User: The target is a flatworm Exportin-2 central domain-containing protein: MVIGANRISDASRLTTVLQCLLLVCKIFLSLNCQDLPEFFEDNMQDWMTFFRSLLQLNASTLNLTNGTNENNNATVLIEQIKSQICDNASLYASKYEPEFASYLPGFVTDVWEMLLGTSAQTKYDLLIGNAIGFLSCVISRPQHRYLFENPETLQKLCEKVILPNMHFRGK

The starting design is an 80-residue minibinder: MTEAEKIEELAEKVDEAEELYEETKEEFDELMEEADDDDDDSEIARLEARELREIAVPLPFLRRQIEFRRRQVRRRRRRR

Co-folded model of the target and the binder:
């Protein structure tokens, strides 16, 4: 299931949809932070497909590049949604590793592509921090390192993401 | 923050998400009523309505889980 938000042309309606999506993603984290409820485990494929479709949203596909106030609001909401999804994926990759294992390669791909699409200009925000946090969580486990075996991938991560963001966000 | 305070904050977020969904659904229902089946604006409206329905899929699951936890906190400890 893919959210084709690029088909929503009215900026006000798009903003309302994005606000709803952001709340859905935040509620997901809150409900899953202590344990993995049956409702989410039984429907995990639907949830993960939903999150991946949201990670693929960007300003250019939604025609939000003209700088109007409404377009700026939608752009901020998209960044917030993606940042929250990175947190949600980090939670599942760390606390529910066996259940999440089959979804992990897709999320690594999506987060990696998202980071490569970020401008080389340093932009310090929650999205970049949470995306790096997710990839760091994945890399820290030997069984997942095959996802990063391409040397070009590791070099790009260092050059475009890690070096520009040379600090860690602790707890 | 106490367990009860966390659950109430979460319940407020569920209430807000449901309100936004209903607001969005009403806007799309109005758009669909105005759409002419034979023009490009009608096709765009139908595509937007389909995309809105996709965000509706997770909401019932979120609501059920929120209500379950809300009742669990109230009933297990000192409801009345």
């Amino acid at each position: 299931m893919v959210i084709g938000a690029n088909r929503i042309s009215d900026a006000s309606r798009l903003t309302t949809v994005l606000q709803c999506l952001l709340l859905v993603c935040k509620i997901f984290l809150s409900l899953n932070c202590q344990d993995l409820p049956e409702f989410f485990e039984d429907n995990m494929q639907d949830w993960m497909t939903f999150f991946r479709s949201l990670l693929q949203l960007n300003a250019s596909t939604l025609n939000l590049t003209n700088g109007t106030n409404e377009n700026n609001n939608a752009t901020v909401l998209i960044e917030q949604i993606k940042s929250q999804i990175c947190d949600n994926a980090s939670l599942y990759a760390s606390k529910y590793e066996p259940e999440f294992a089959s979804y992990l390669p897709g999320f690594v791909t999506d987060v990696w592509e998202m980071l490569l699409g970020t401008s080389a200009q340093t932009k310090y925000d929650l999205l970049i921090g949470n995306a790096i946090g997710f990839l760091s969580c994945v890399i820290s486990r030997p069984q997942h390192r095959y996802l990063f075996e391409n040397p070009e991938t590791l070099q790009k991560l260092c050059e475009k993401v890690i070096l520009p963001n040379m600090h860690f966000r602790g707890k | 923050m106490t367990e009860a305070e966390k659950i109430e904050e979460l319940a407020e977020k569920v209430d807000e998400a449901e309100e936004l969904y209903e607001e969005t659904k009403e806007e799309f229902d109005e758009l669909m009523e105005e759409a002419d089946d034979d023009d490009d604006d009608s096709e765009i409206a139908r595509l937007e309505a389909r995309e809105l329905r996709e965000i509706a899929v997770p909401l019932p699951f979120l609501r059920r889980q929120i209500e379950f936890r809300r009742r669990q906190v109230r009933r297990r400890r000192r409801r009345r």

Which site are we considering?

Expert: A mostly helical, largely hydrophobic surface between target residues Arg13 and Asn63. The starting design, our initial reference, has no reliable placement there. All structures and binding effects here are computed, not measured.

User: Binder Leu59, in helix 2, has no known partner. Would binding be better or worse after p.Leu59Tyr?

Expert: Worse, by prediction. The binder still cannot be placed reliably, so contacts offer no explanation.

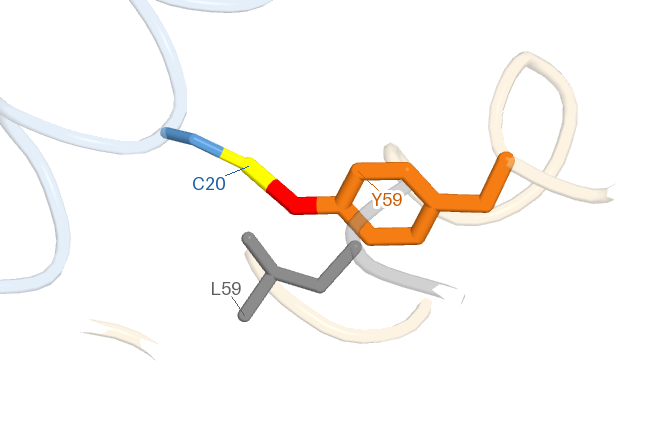
Here p.Leu59Tyr appears near target Cys20, with the old binder overlaid on the new pose (old side chain gray, new orange, target blue). Throughout, dashed lines are the polar contacts of just the one model drawn; only those that persist from model to model count as bonds in the text.

User: Binder Lys13, in helix 1, also lacks a known partner. Would p.Lys13Gln help or hurt?

Expert: It is predicted to help greatly, and this candidate becomes the reference. A credible pose emerges, with Gln13 against target Ile27. A neutral amide probably suits that hydrophobic neighbor better than a charge does.

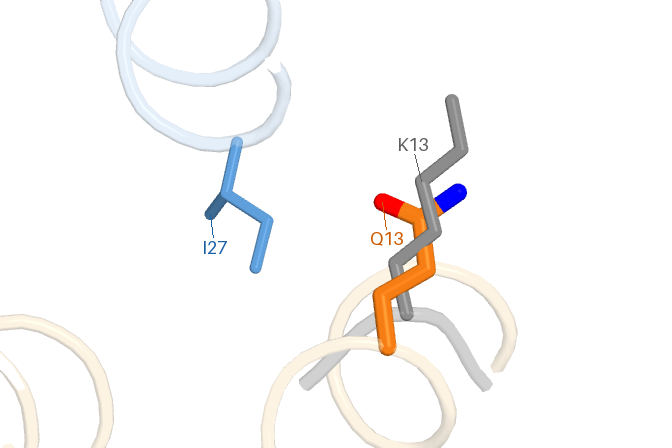
The replacement p.Lys13Gln is shown with target Ile27.

User: Binder Ala17, in helix 1, rests on target Leu23. What happens if we go with p.Ala17Trp?

Expert: Predicted binding gets much weaker, and the pose becomes uncertain. The bulky indole probably cannot fit where a methyl group sat.

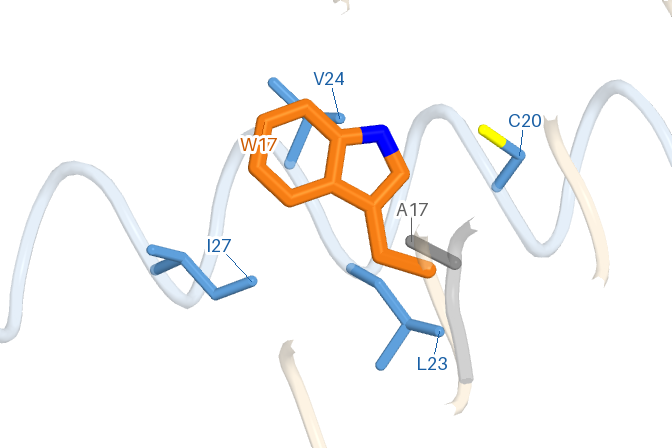
The replacement p.Ala17Trp is shown with target Cys20, Leu23, Val24 and Ile27.

User: In helix 2, binder Glu54 grazes target Met1, Val2 and Ile3, while Arg79 makes no lasting contact. How does binding shift, if at all, with p.Glu54Lys plus p.Arg79Ala?

Expert: It shifts upward in the prediction, and both carry forward. The binder repositions, with Lys54 lying on target Phe50 and hydrogen-bonding to Ser53, while Ala79 stays clear. Lysine's long chain and polar tip plausibly suit those partners, though neither replacement is tested alone.

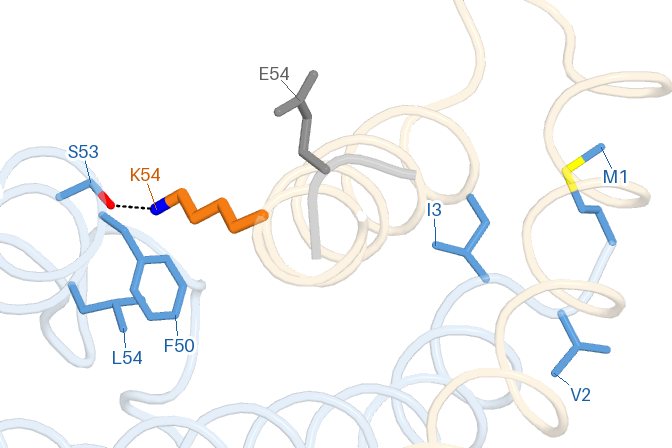
The replacement p.Glu54Lys is shown with target Met1, Val2, Ile3, Phe50, Ser53 and Leu54.

User: Binder Lys54 now meets target Phe50 and Ser53. Would dropping p.Lys54Leu from the panel mean missing a better binder?

Expert: No, predicted binding declines, so lysine stays. Leucine still reaches target Phe50 but cannot hydrogen-bond to Ser53, which suggests the polar tip matters.

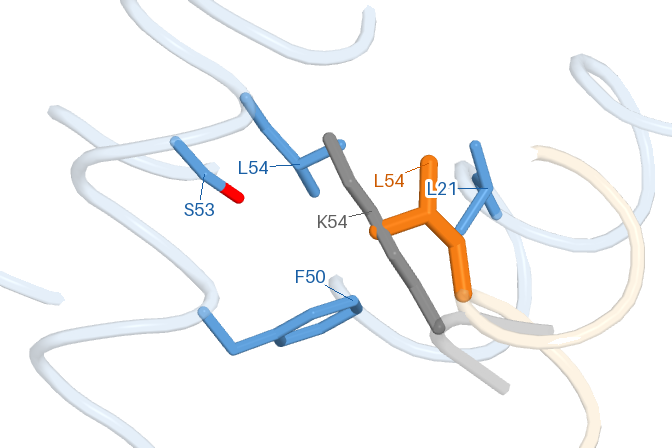
The replacement p.Lys54Leu is shown with target Leu21, Phe50, Ser53 and Leu54.

User: In helix 1, binder Leu20 touches target Thr16 and Cys20, and Phe28 covers target Arg13 and Val17. Is p.Leu20His with p.Phe28Leu an upgrade?

Expert: No, a predicted downgrade. His20 only brushes target Cys20, and Leu28 has no stable partner. Lost packing is the likely cause, at either position or both.

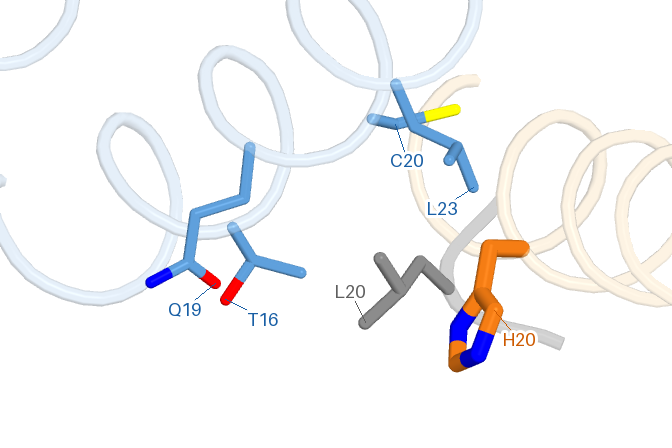
The replacement p.Leu20His is shown with target Thr16, Gln19, Cys20 and Leu23.

User: Binder Gln65, in helix 2, sits against target Leu31 and Phe40. Better or worse after p.Gln65Glu?

Expert: Better, by prediction, making this the reference. Glu65 keeps those partners and adds target Pro37, while binder Val57 reaches target Asp46. No salt bridge appears, so the contacts do not explain why a charge helps.

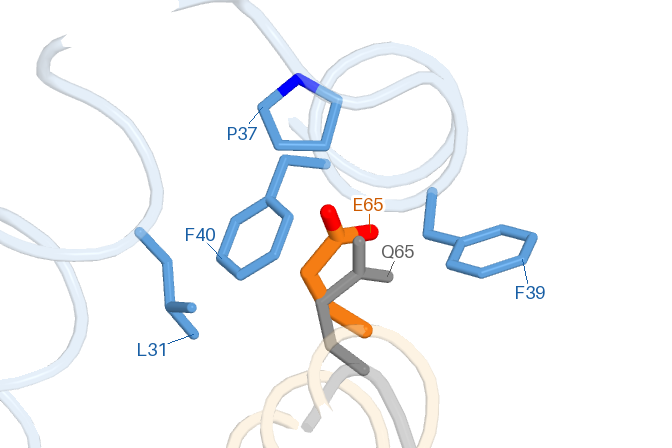
The replacement p.Gln65Glu is shown with target Leu31, Pro37, Phe39 and Phe40.

User: Binder Ile55, in helix 2, nestles against target Cys20, Leu21 and Val24. Would p.Ile55Phe help or hurt?

Expert: It is expected to hurt. Of those partners, Phe55 keeps only Leu21. A flat ring probably fits this spot less well than a compact, branched chain.

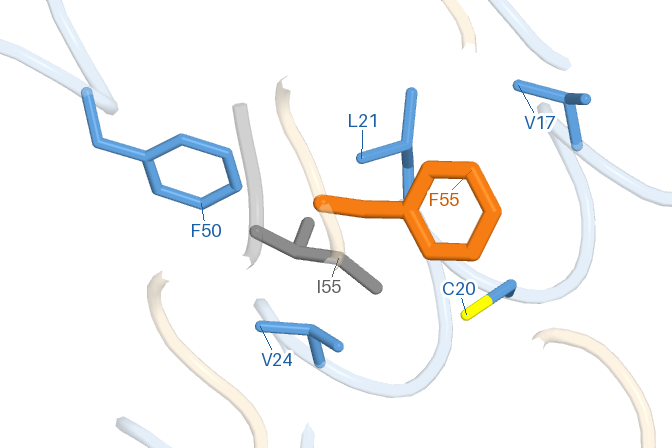
The replacement p.Ile55Phe is shown with target Val17, Cys20, Leu21, Val24 and Phe50.

User: In helix 2, binder Leu52 touches target Val17, and Phe61 meets target Asn43, Asp46 and Trp47. What happens with p.Leu52His plus p.Phe61Leu?

Expert: Modelled binding improves, and both join the reference. His52 keeps target Val17, Leu61 trades target Asp46 for Phe39, and binder Glu27 gains a salt bridge with target Arg13. The smaller leucine may let the helices settle, but credit cannot be divided.

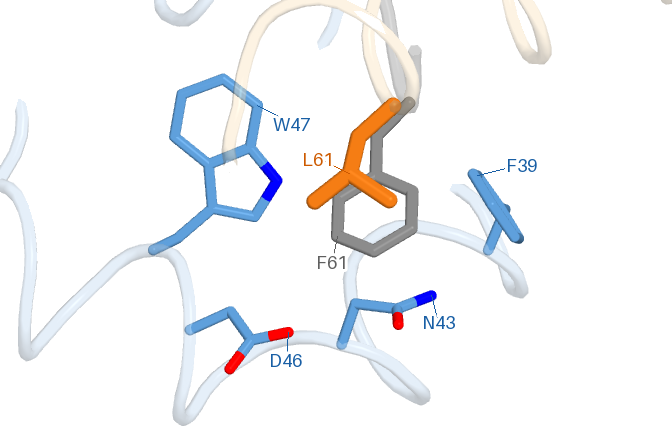
The replacement p.Phe61Leu is shown with target Phe39, Asn43, Asp46 and Trp47.

User: Binder Val14, in helix 1, touches target Ile27. Binder Arg69, in helix 2, lies on target Leu31 and hydrogen-bonds to its backbone. How does binding shift with p.Val14Lys plus p.Arg69Glu?

Expert: Sharply downward in the prediction, leaving no trustworthy pose. Lysine would put charge against a hydrophobic residue, and glutamate cannot donate arginine's hydrogen bond. Either could be responsible.

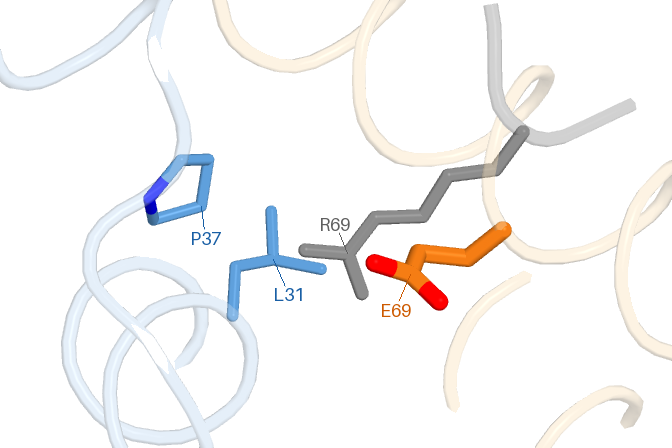
The replacement p.Arg69Glu is shown with target Leu31 and Pro37.

User: In helix 2, binder Glu48 forms a salt bridge with target Arg13 and touches Leu14. Binder Pro58 sits against target Val24, Trp47 and Phe50. Would dropping p.Glu48Leu plus p.Pro58Arg mean missing a better binder?

Expert: No, predicted binding declines. Leu48 keeps target Leu14 but loses the salt bridge. Arg58 keeps the aromatic partners and hydrogen-bonds to target Asp46's backbone, but leaves Val24. That new bond apparently cannot offset the losses.

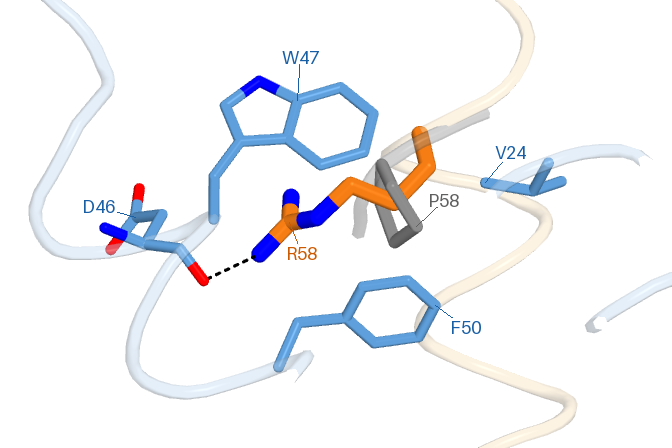
The replacement p.Pro58Arg is shown with target Val24, Asp46, Trp47 and Phe50.

User: Binder Thr24, in helix 1, contacts target Thr16 and Val17. Is p.Thr24Ile an upgrade?

Expert: No, more of a predicted sidegrade, so threonine stays. Ile24 keeps both partners and adds target Arg13. Either branched side chain seems to fit.

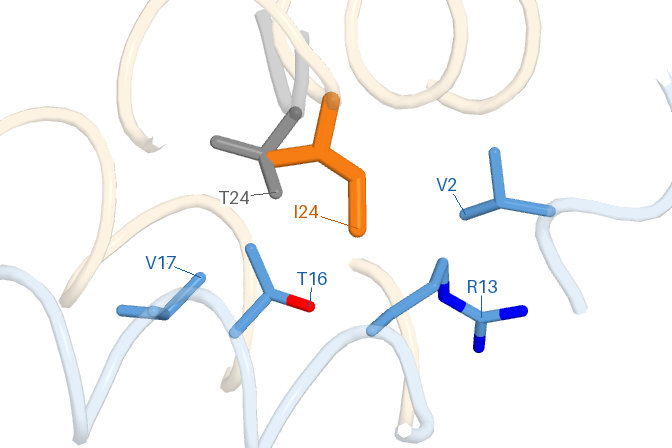
The replacement p.Thr24Ile is shown with target Val2, Arg13, Thr16 and Val17.

User: Binder Glu48 still pairs with target Arg13, and Lys54 meets target Phe50 and Ser53. Better or worse after p.Glu48Arg plus p.Lys54Arg?

Expert: Worse, by prediction. Arg54 preserves the Phe50 contact and Ser53 hydrogen bond. Arg48 hydrogen-bonds to the backbone of target Leu62 and Asn63 but forfeits the salt bridge. That loss recurs from the Leu48 candidate, making it a suspect, though neither candidate isolates it.

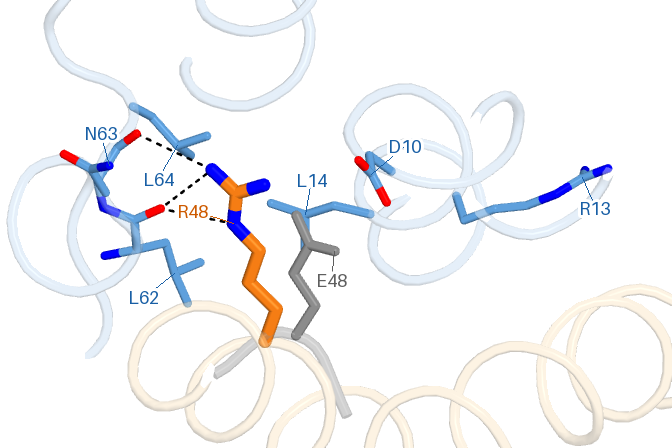
The replacement p.Glu48Arg is shown with target Asp10, Arg13, Leu14, Leu62, Asn63 and Leu64.

User: Binder Leu20 now touches target Thr16, Gln19 and Cys20, and Arg69 holds target Leu31. Would p.Leu20Tyr plus p.Arg69Val help or hurt?

Expert: It is predicted to hurt badly. Tyr20 keeps those partners, and Val69 touches target Leu31 without the hydrogen bond. The binder moves, and its Leu10 and Val14 lose target Ser30 and Ile27, respectively. Tyrosine's bulk, the missing bond or both may be the cause.

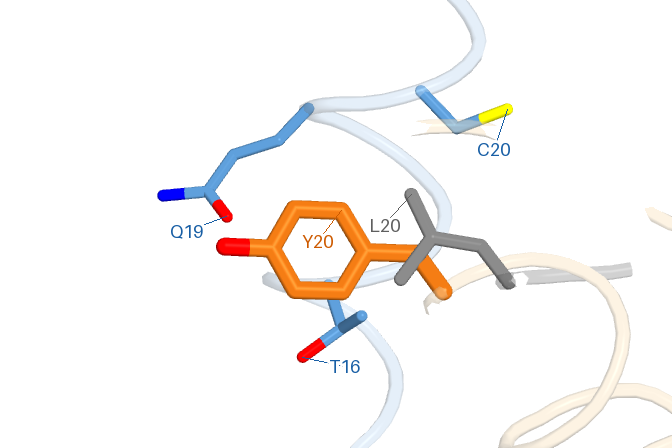
The replacement p.Leu20Tyr is shown with target Thr16, Gln19 and Cys20.

User: In helix 2, binder Ala49 has no regular partner, and Pro58 meets target Val24, Trp47 and Phe50. What happens with p.Ala49Ser plus p.Pro58Leu?

Expert: Predicted binding is roughly unchanged, so the reference stands. Ser49 stays clear, and Leu58 trades target Val24 for Asp46. New packing elsewhere may balance the loss of binder Glu27's salt bridge.

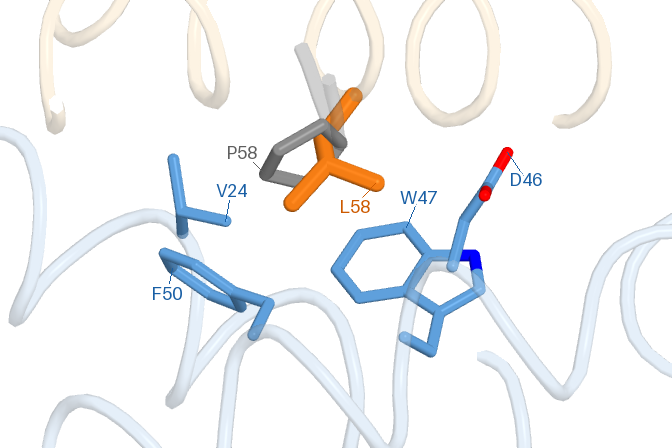
The replacement p.Pro58Leu is shown with target Val24, Asp46, Trp47 and Phe50.

User: Which design comes out best?

Expert: The one carrying p.Lys13Gln, p.Leu52His, p.Glu54Lys, p.Phe61Leu, p.Gln65Glu and p.Arg79Ala: MTEAEKIEELAEQVDEAEELYEETKEEFDELMEEADDDDDDSEIARLEAREHRKIAVPLPLLRREIEFRRRQVRRRRRAR

It is predicted to bind far better than the start, with a confidently modelled interface.

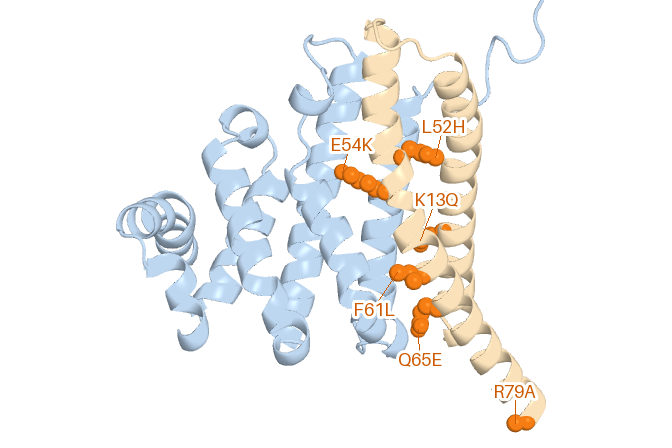
The final complex has the target in pale blue, the binder in pale orange and side chains differing from the start as orange spheres.

User: What does this target want from a binder?

Expert: In binder helix 1, the predictions favor neutral Gln13 and small Ala17 facing target Leu23 and Ile27. In helix 2, they favor compact Ile55 against target Cys20 and Leu21, a long chain with a polar tip at 54 for target Phe50 and Ser53, and glutamate over glutamine at 65.

Less certainly, they favor hydrophobic binder residues at 14, 20 and 28, and at 58, 61 and 62 around target Trp47. They also lean toward acidic binder Glu27 and Glu48 beside target Arg13, and a hydrogen-bond donor at 69 for target Leu31's backbone.

They argue against large rings at binder positions 17 and 55, lysine at 13, and giving up the hydrogen bond at 54.